# A nanobody against the strand surface of a DUF2218 protein

The surface covered by the binder in this study consists mostly of β-strands, with a small contribution from loops. It belongs to a DUF2218 domain-containing protein from Mycolicibacterium, and the sequence used may be just one domain of that protein.

Target sequence: MATETISTARVVTKRAPRYGKQLVSHLSRRSVGHWDPDTSTGTLNMSGGAAHVTLTSTVEALLLEIRAADTDIANYEDVLGRHLVRFADRDELHVQWERSDGTTGTAQ

The binder was a nanobody (VHH) of 116 residues, numbered here sequentially along the chain rather than by an antibody scheme.

Starting nanobody: QVQLQESGGGLVQAGGSLRLSCVASGRTSGLNPMVWFRQAPGKERKFVAAISGHFTIYAESVKGRFTISRDNAKNTVHLQMNSLKPEDTAVYYCHSVDSSRIKSYWGKGTQVTVSS

The two are predicted to dock like this:
Amino acid sequence: MATETISTARVVTKRAPRYGKQLVSHLSRRSVGHWDPDTSTGTLNMSGGAAHVTLTSTVEALLLEIRAADTDIANYEDVLGRHLVRFADRDELHVQWERSDGTTGTAQ
Amino acid sequence: QVQLQESGGGLVQAGGSLRLSCVASGRTSGLNPMVWFRQAPGKERKFVAAISGHFTIYAESVKGRFTISRDNAKNTVHLQMNSLKPEDTAVYYCHSVDSSRIKSYWGKGTQVTVSS
């Protein structure tokens, strides 16, 4: 049985609400997602509930959280991180994930 | 069902401090992030601070003065507000999301009034 792990990342960018909205919009084509423009927050339910993602943004940073099985968490980190880096190409972002079990997450 | 309840607001002189609390009750596992917003009369609701995992984010107008922290054992988030200014006068709202149910929650708010 897989144990649920939480992985979080903080991405400093002046375009956090823009990238957060874009990420939710893009991934909602194959997931269930919602973006709230009044609070600049979003959610995704990916792979039929296998991963749950929250996004919280301000004008200066984007916080991402993934909840998924420990056996899958690295893949979801990679999906979210690679898309974000691609959307924000000119910002040259780096994403470092930190996991609730104390292990180092992946990076993109 | 989740409920968020803010407390700790009140009237304070400029330069003073207040500590707000937001207690979550009900099925609270999976609530993340925990966020403070504020709304001044006639203005839009604005982001103040958030905590997710070990990360914190602050609005520029409160950096260095406000500190957000979380006590997971008590399902409580705090906002320590120091060096308060009249511009900090607002209703402060606690907000969170449960991504497993794709649902967001708001508290009813607590009034903070900073007199000059």

Every structure, and every gain, loss or lack of change described below, was computed rather than measured. Each design was made from the best one so far, called the template, and compared with it. Substitutions always refer to the nanobody.

## CDR2 and CDR3 over the strands

F55V, in CDR2, was predicted to be neutral. Neither the starting nanobody nor this design could be placed reliably on the target, so the comparison said little about exchanging an aromatic ring for a small branched side chain. F55 stayed.

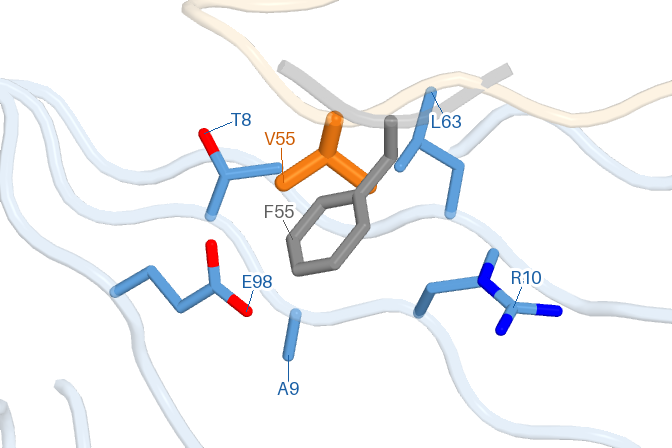
F55V near target T8, A9, R10, L63 and E98, with the old side chain in gray, the new one in orange and target residues in blue, as in all close-ups. Throughout, dashed lines are the polar contacts of just the one model drawn; a bond that most other predictions lack is treated as absent in the text.

V97L, in CDR3, was predicted to be beneficial. The nanobody now settled into a defined position, with L97 resting against target T41, T43 and T54. Threonines offer methyl groups as well as hydroxyls, and the longer leucine probably reached a nonpolar patch that valine could not cover. This design became the template.

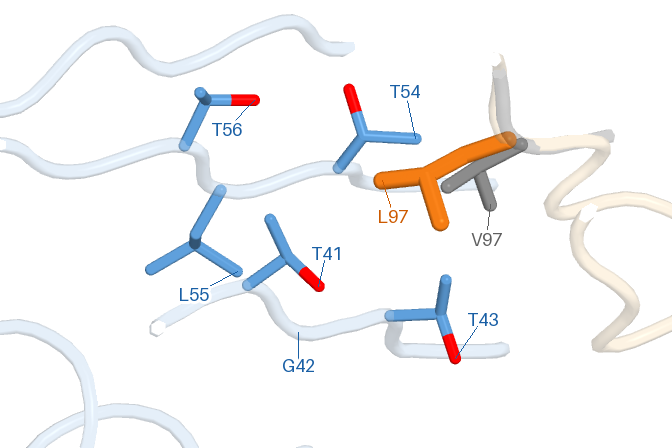
V97L with target T41, T43, T54 and neighboring residues.

With S99Y, also in CDR3, the modelled interface deteriorated sharply. The serine had lain against target T43, whereas the tyrosine design had no dependable binding position. The ring may have been too large for the space between loop and strand, and S99 was retained.

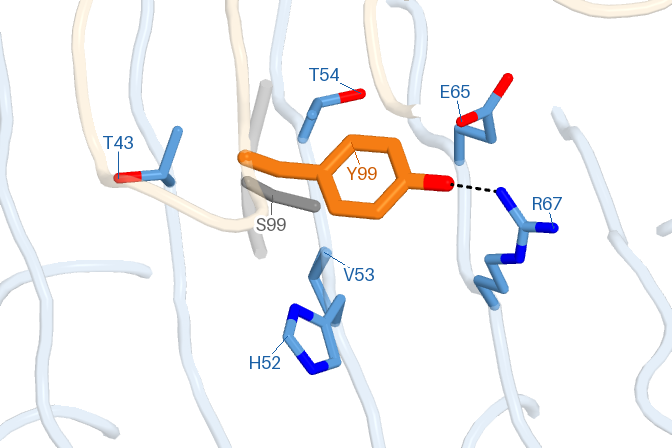
S99Y among target T43, H52, V53, T54, E65 and R67.

## The CDR2 flank and CDR1

Y58K, in CDR2, was predicted to bind about as well as the template. The tyrosine had only grazed target E60, and the lysine made no lasting contact despite that nearby negative charge. Binder I57 also lost its contact with target R10, at no apparent cost. The substitution was not kept.

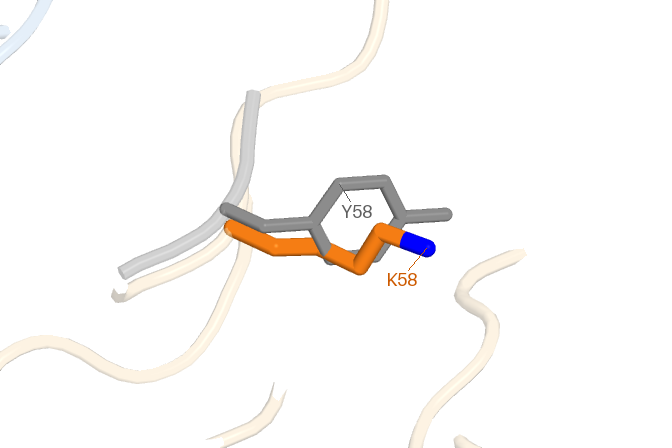
Y58K, with no target residue close enough to be drawn.

The CDR1 substitution N32Y improved the modelled interface. The asparagine had touched and hydrogen-bonded to target E65, while the tyrosine only brushed target T54, E65 and R67. Those local contacts did not explain the gain. Over in CDR3, however, binder I102 gained packing against target T43 and L44, so the effect may have come indirectly, through how the loops sat. N32Y joined the template.

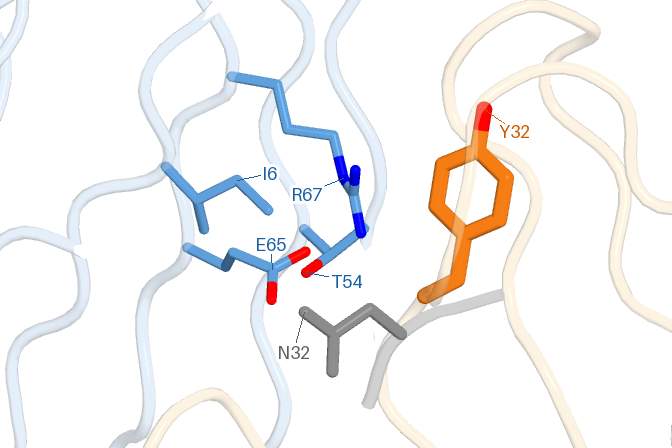
N32Y beside target I6, T54, E65 and R67.

## The loops facing target H52, T54 and R67

S100R, in CDR3, was predicted to be neutral. Like the serine, the arginine lay against target H52, and it added a salt bridge to target E4. An exposed charge pair competes with water and restrains a flexible side chain, which may be why it brought no net gain. The template kept S100.

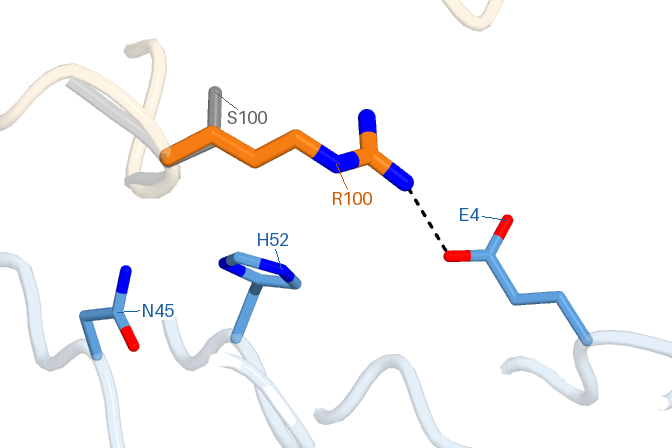
S100R with target E4, N45 and H52.

P33Y, in CDR1, was predicted to be strongly deleterious. The proline had fitted against target T54 and E65, and with tyrosine the nanobody could no longer be positioned with confidence. Proline is compact and restricts the backbone, so either the added bulk or the lost rigidity could have been responsible. P33 remained.

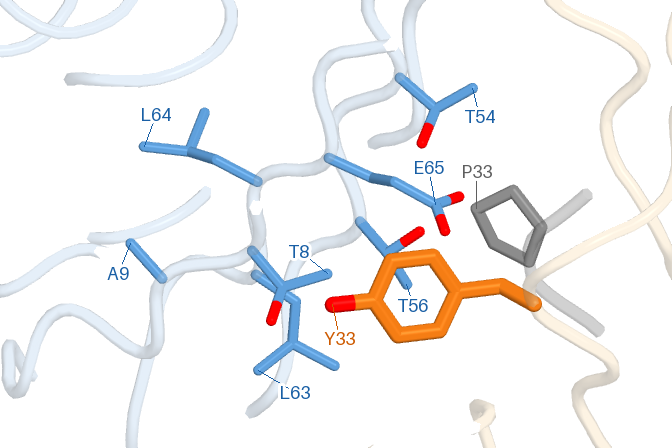
P33Y near target T8, T54, T56, L63 and E65.

The double substitution F55G/S99L was predicted to bind much worse. In the template, F55 of CDR2 covered target T8, A9, R10, L63 and E98, while S99 of CDR3 met target T43 and H52. The new design had no well-defined placement. Removing a broad aromatic contact and enlarging a closely held residue were both plausible causes, but this design could not separate them. Neither was kept.

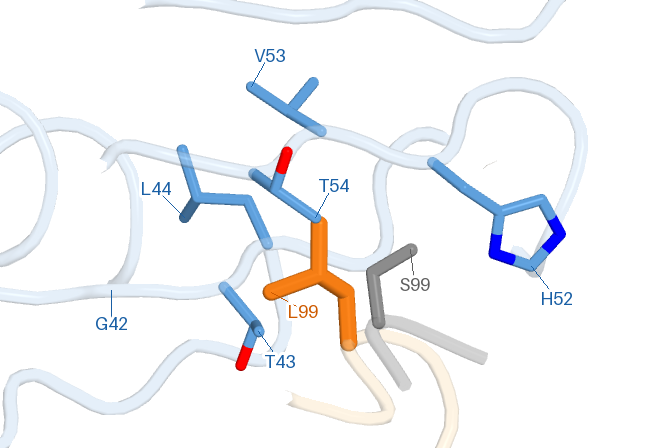
S99L laid onto the template's pose, near target T43, L44, H52, V53 and T54.

L31T, in CDR1, left the modelled interface essentially unchanged. Both leucine and threonine hydrogen-bonded to target R67 through the backbone, an interaction that need not depend on the side chain. L31 stayed in the template.

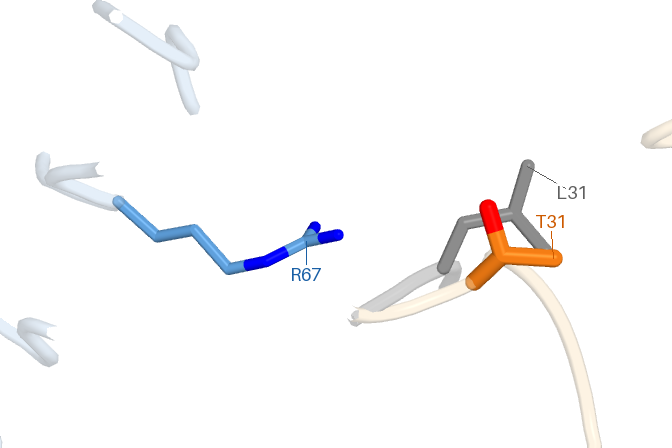
L31T next to target R67.

## Target E98, E4 and the patch around L63

Together, H54R/S100R were predicted to be beneficial. In CDR2, the histidine had hardly reached target E98, whereas the longer, positively charged arginine formed a salt bridge with it. In CDR3, R100 again paired with target E4 and lay against target H52. Since S100R alone had been neutral on this same template, H54R was the likelier source of the gain, although it was not tested alone and the two might have cooperated. Both were carried forward.

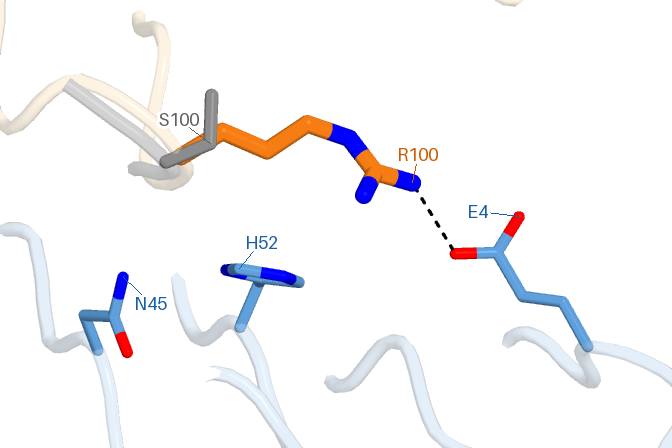
S100R, from the H54R/S100R design, with target E4, N45 and H52.

S52V, in CDR2, was predicted to bind better. The serine had touched target L63 and hydrogen-bonded to target E65. Valine gave up that bond and made nonpolar contact with both residues. Elsewhere, binder I102 gained contact with target N45, while binder F55 lost contact with target L63. A hydrophobic side chain probably suited the neighboring leucine better than a hydroxyl did, and V52 entered the template.

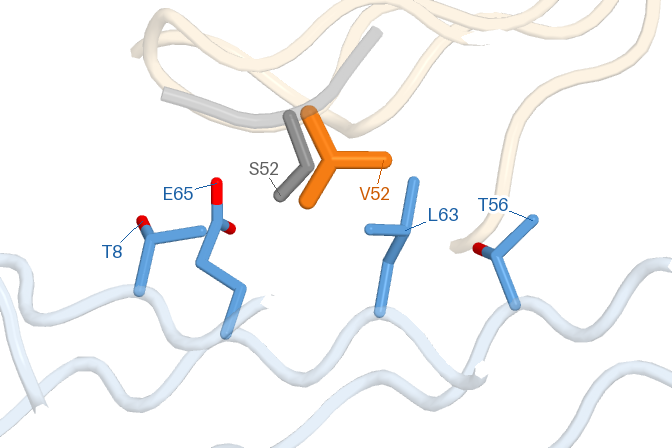
S52V among target T8, T56, L63 and E65.

## CDR3 against the strands around target T43

The modelled interface improved with S99G. The serine had pressed against target T43, H52 and V53, while glycine lay lightly along a wider stretch, comprising target T43, L44, N45, H52, V53 and T54. With no side chain and greater backbone freedom, glycine may have let the loop settle along the strands. That reading agreed with the earlier result for tyrosine. G99 was adopted.

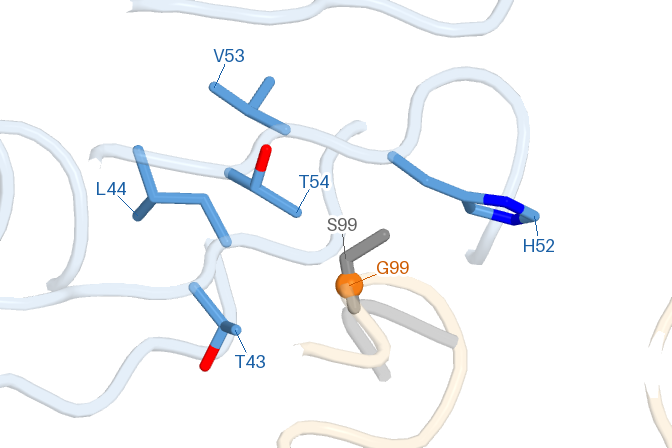
S99G over target T43, L44, H52, V53 and T54.

G99R was predicted to be highly deleterious. In place of glycine's light, broad approach, the arginine rested on target H52 and brought its positive charge close to target R67. Binder R100 lost its backbone hydrogen bond to target N45 and its contact with target H52, and binder I102 came away from target G33. Crowding, perhaps compounded by repulsion, appeared to have disturbed the loop. Glycine was retained.

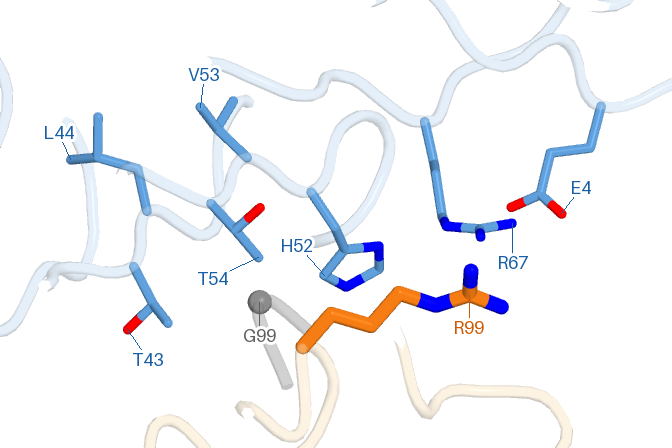
G99R near target E4, T43, H52, T54 and R67.

At the adjacent CDR3 position, D98H was predicted to bind worse. Aspartate and histidine both merely skimmed target T43, and binder I57 actually gained contacts with target A61 and L63. The contacts therefore did not account for the loss, though the aspartate may have helped to shape the loop. D98 stayed.

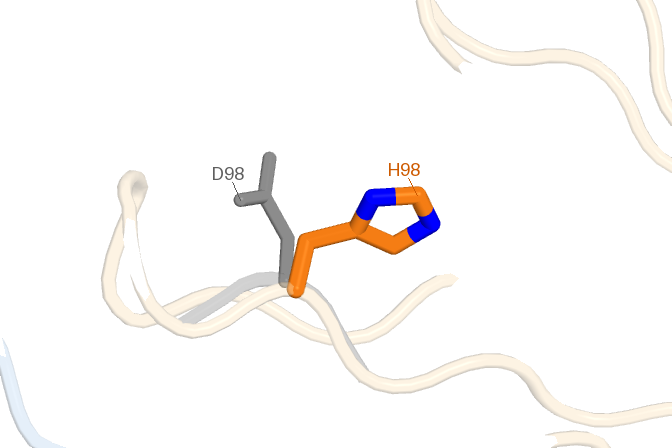
D98H, with no target residue near enough to be shown.

L97R caused the modelled interface to deteriorate markedly. The arginine formed a salt bridge with target D36, hydrogen-bonded to target T41 and lay along target T41, G42 and T43, but it lacked leucine's contact with target T54. Binder I57 gained contact with target A61, and binder G99 a backbone hydrogen bond to target H52. Meanwhile, binder I102 lost its packing against target T43, L44 and N45. The new polar interactions apparently could not make up for the disrupted nonpolar fit, and L97 was kept.

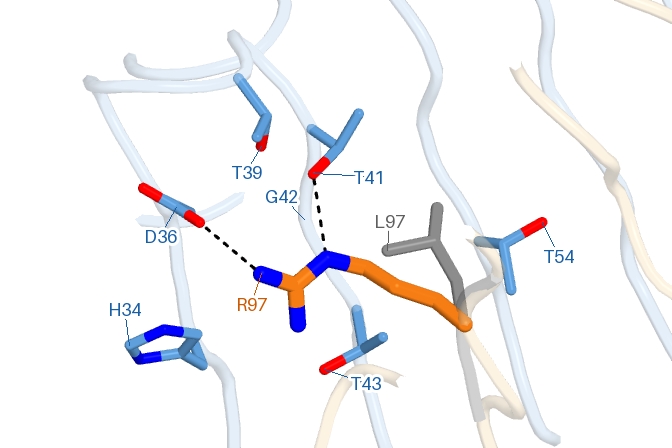
L97R with target D36, T41, G42, T43 and T54.

## The CDR2 edge and the center of CDR3

I57V, in CDR2, was predicted to be neutral. Isoleucine had contacted target T58, and valine touched target E60 and L63 as well. Either branched hydrophobic residue seemed adequate here, and the longer list of neighbors brought no advantage. The template kept I57.

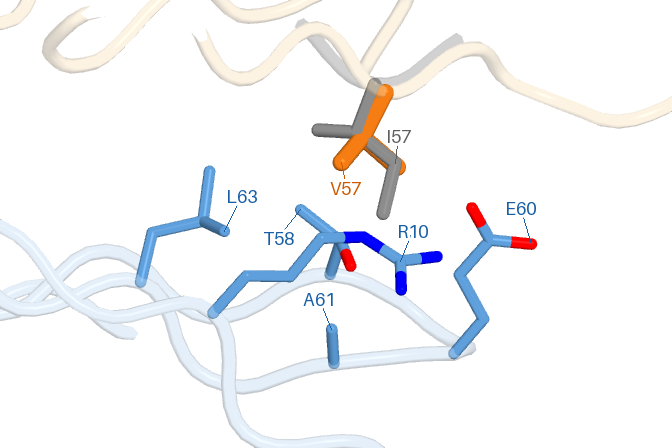
I57V near target R10, T58, E60, A61 and L63.

G99D was predicted to bind far worse. The aspartate sat against target H52 instead of following the strands as glycine had. Binder V52 picked up contact with target E65, but binder R100 again lost its backbone hydrogen bond to target N45, and binder I102 lost contact with target V32. With both charges poorly tolerated at position 99, lack of room or a need for glycine's flexibility was a better explanation than charge alone. G99 remained.

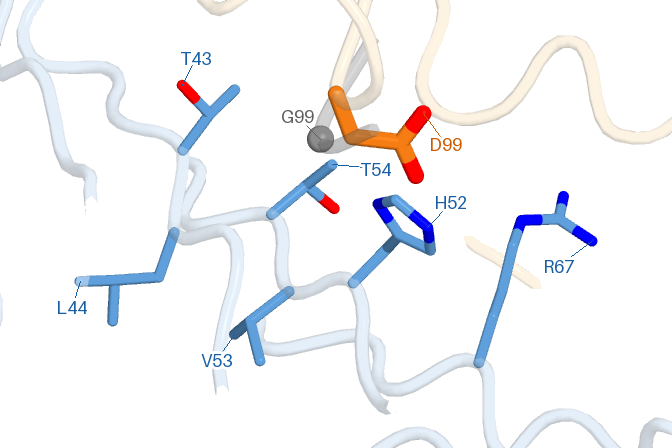
G99D among target T43, L44, H52, V53, T54 and R67.

L97T was predicted to be deleterious. Leucine had fitted firmly against target T41, T43 and T54, and the shorter, more polar threonine made only glancing contact with them. Taken with the results for valine and arginine, this suggested that the site favored both leucine's reach and its nonpolar character. The substitution was dropped.

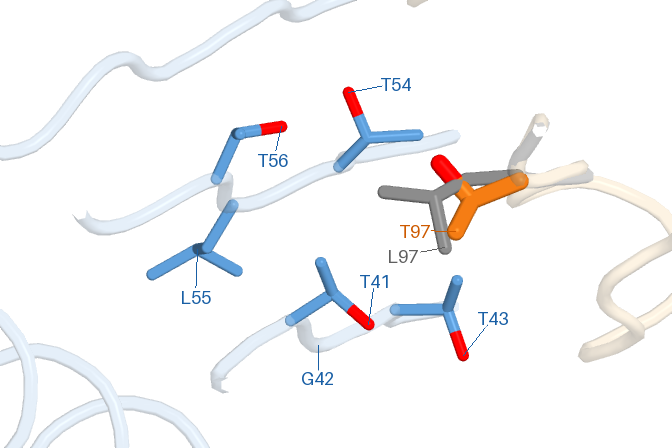
L97T facing target T41, T43, T54 and neighboring residues.

## What this target wants from a binder

The best design overall was the template established by S99G, carrying N32Y/S52V/H54R/V97L/S99G/S100R. It was predicted to bind far better than the starting nanobody, and its modelled interface was well defined.

Final nanobody: QVQLQESGGGLVQAGGSLRLSCVASGRTSGLYPMVWFRQAPGKERKFVAAIVGRFTIYAESVKGRFTISRDNAKNTVHLQMNSLKPEDTAVYYCHSLDGRRIKSYWGKGTQVTVSS

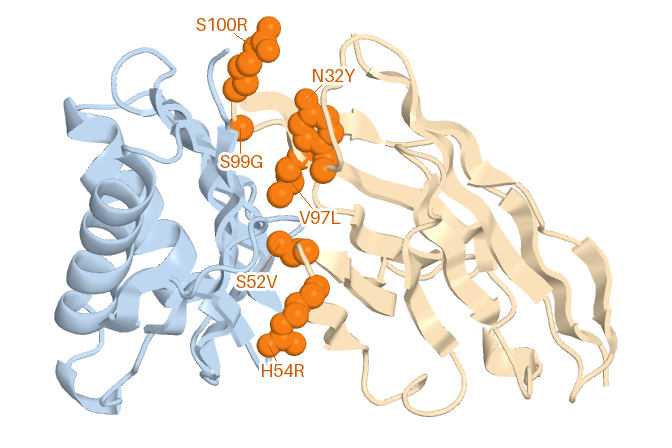
The final complex, with the target in pale blue, the binder in pale orange and the side chains that differ from the start as orange spheres.

In CDR3, the predictions favored leucine at 97 on the patch formed by target T41, T43 and T54, aspartate over histidine at 98, and glycine at 99. Beyond these, binder R100 made a backbone hydrogen bond to target N45, and binder I102 spread across target V32 to H34 and T43 to N45. Position 102 was never varied, but it lost contacts in several of the designs that fared worst.

In CDR2, the predictions favored a small hydrophobic residue at 52 beside target T8 and L63, and probably arginine at 54 to pair with target E98. Binder F55 covered target T8 to R10, although its own contribution was not isolated in a well-placed design. In CDR1, they favored proline at 33 against target T54 and E65, and tyrosine over asparagine at 32. Positions 31, 57, 58 and 100 tolerated the alternatives tried.

The framework, left untested, completed the modelled interface. Binder F37 and W106 met target T39, and binder F47 met target T58. Binder K63 formed a salt bridge with target E60, which also lay close to the like charge of the binder's own E60.

The predictions argued against bulky or charged residues at 99, tyrosine at 33, and short or charged residues at 97. On this surface they favored a close fit of CDR3 along the strands, and an added salt bridge did not compensate when that fit was disturbed.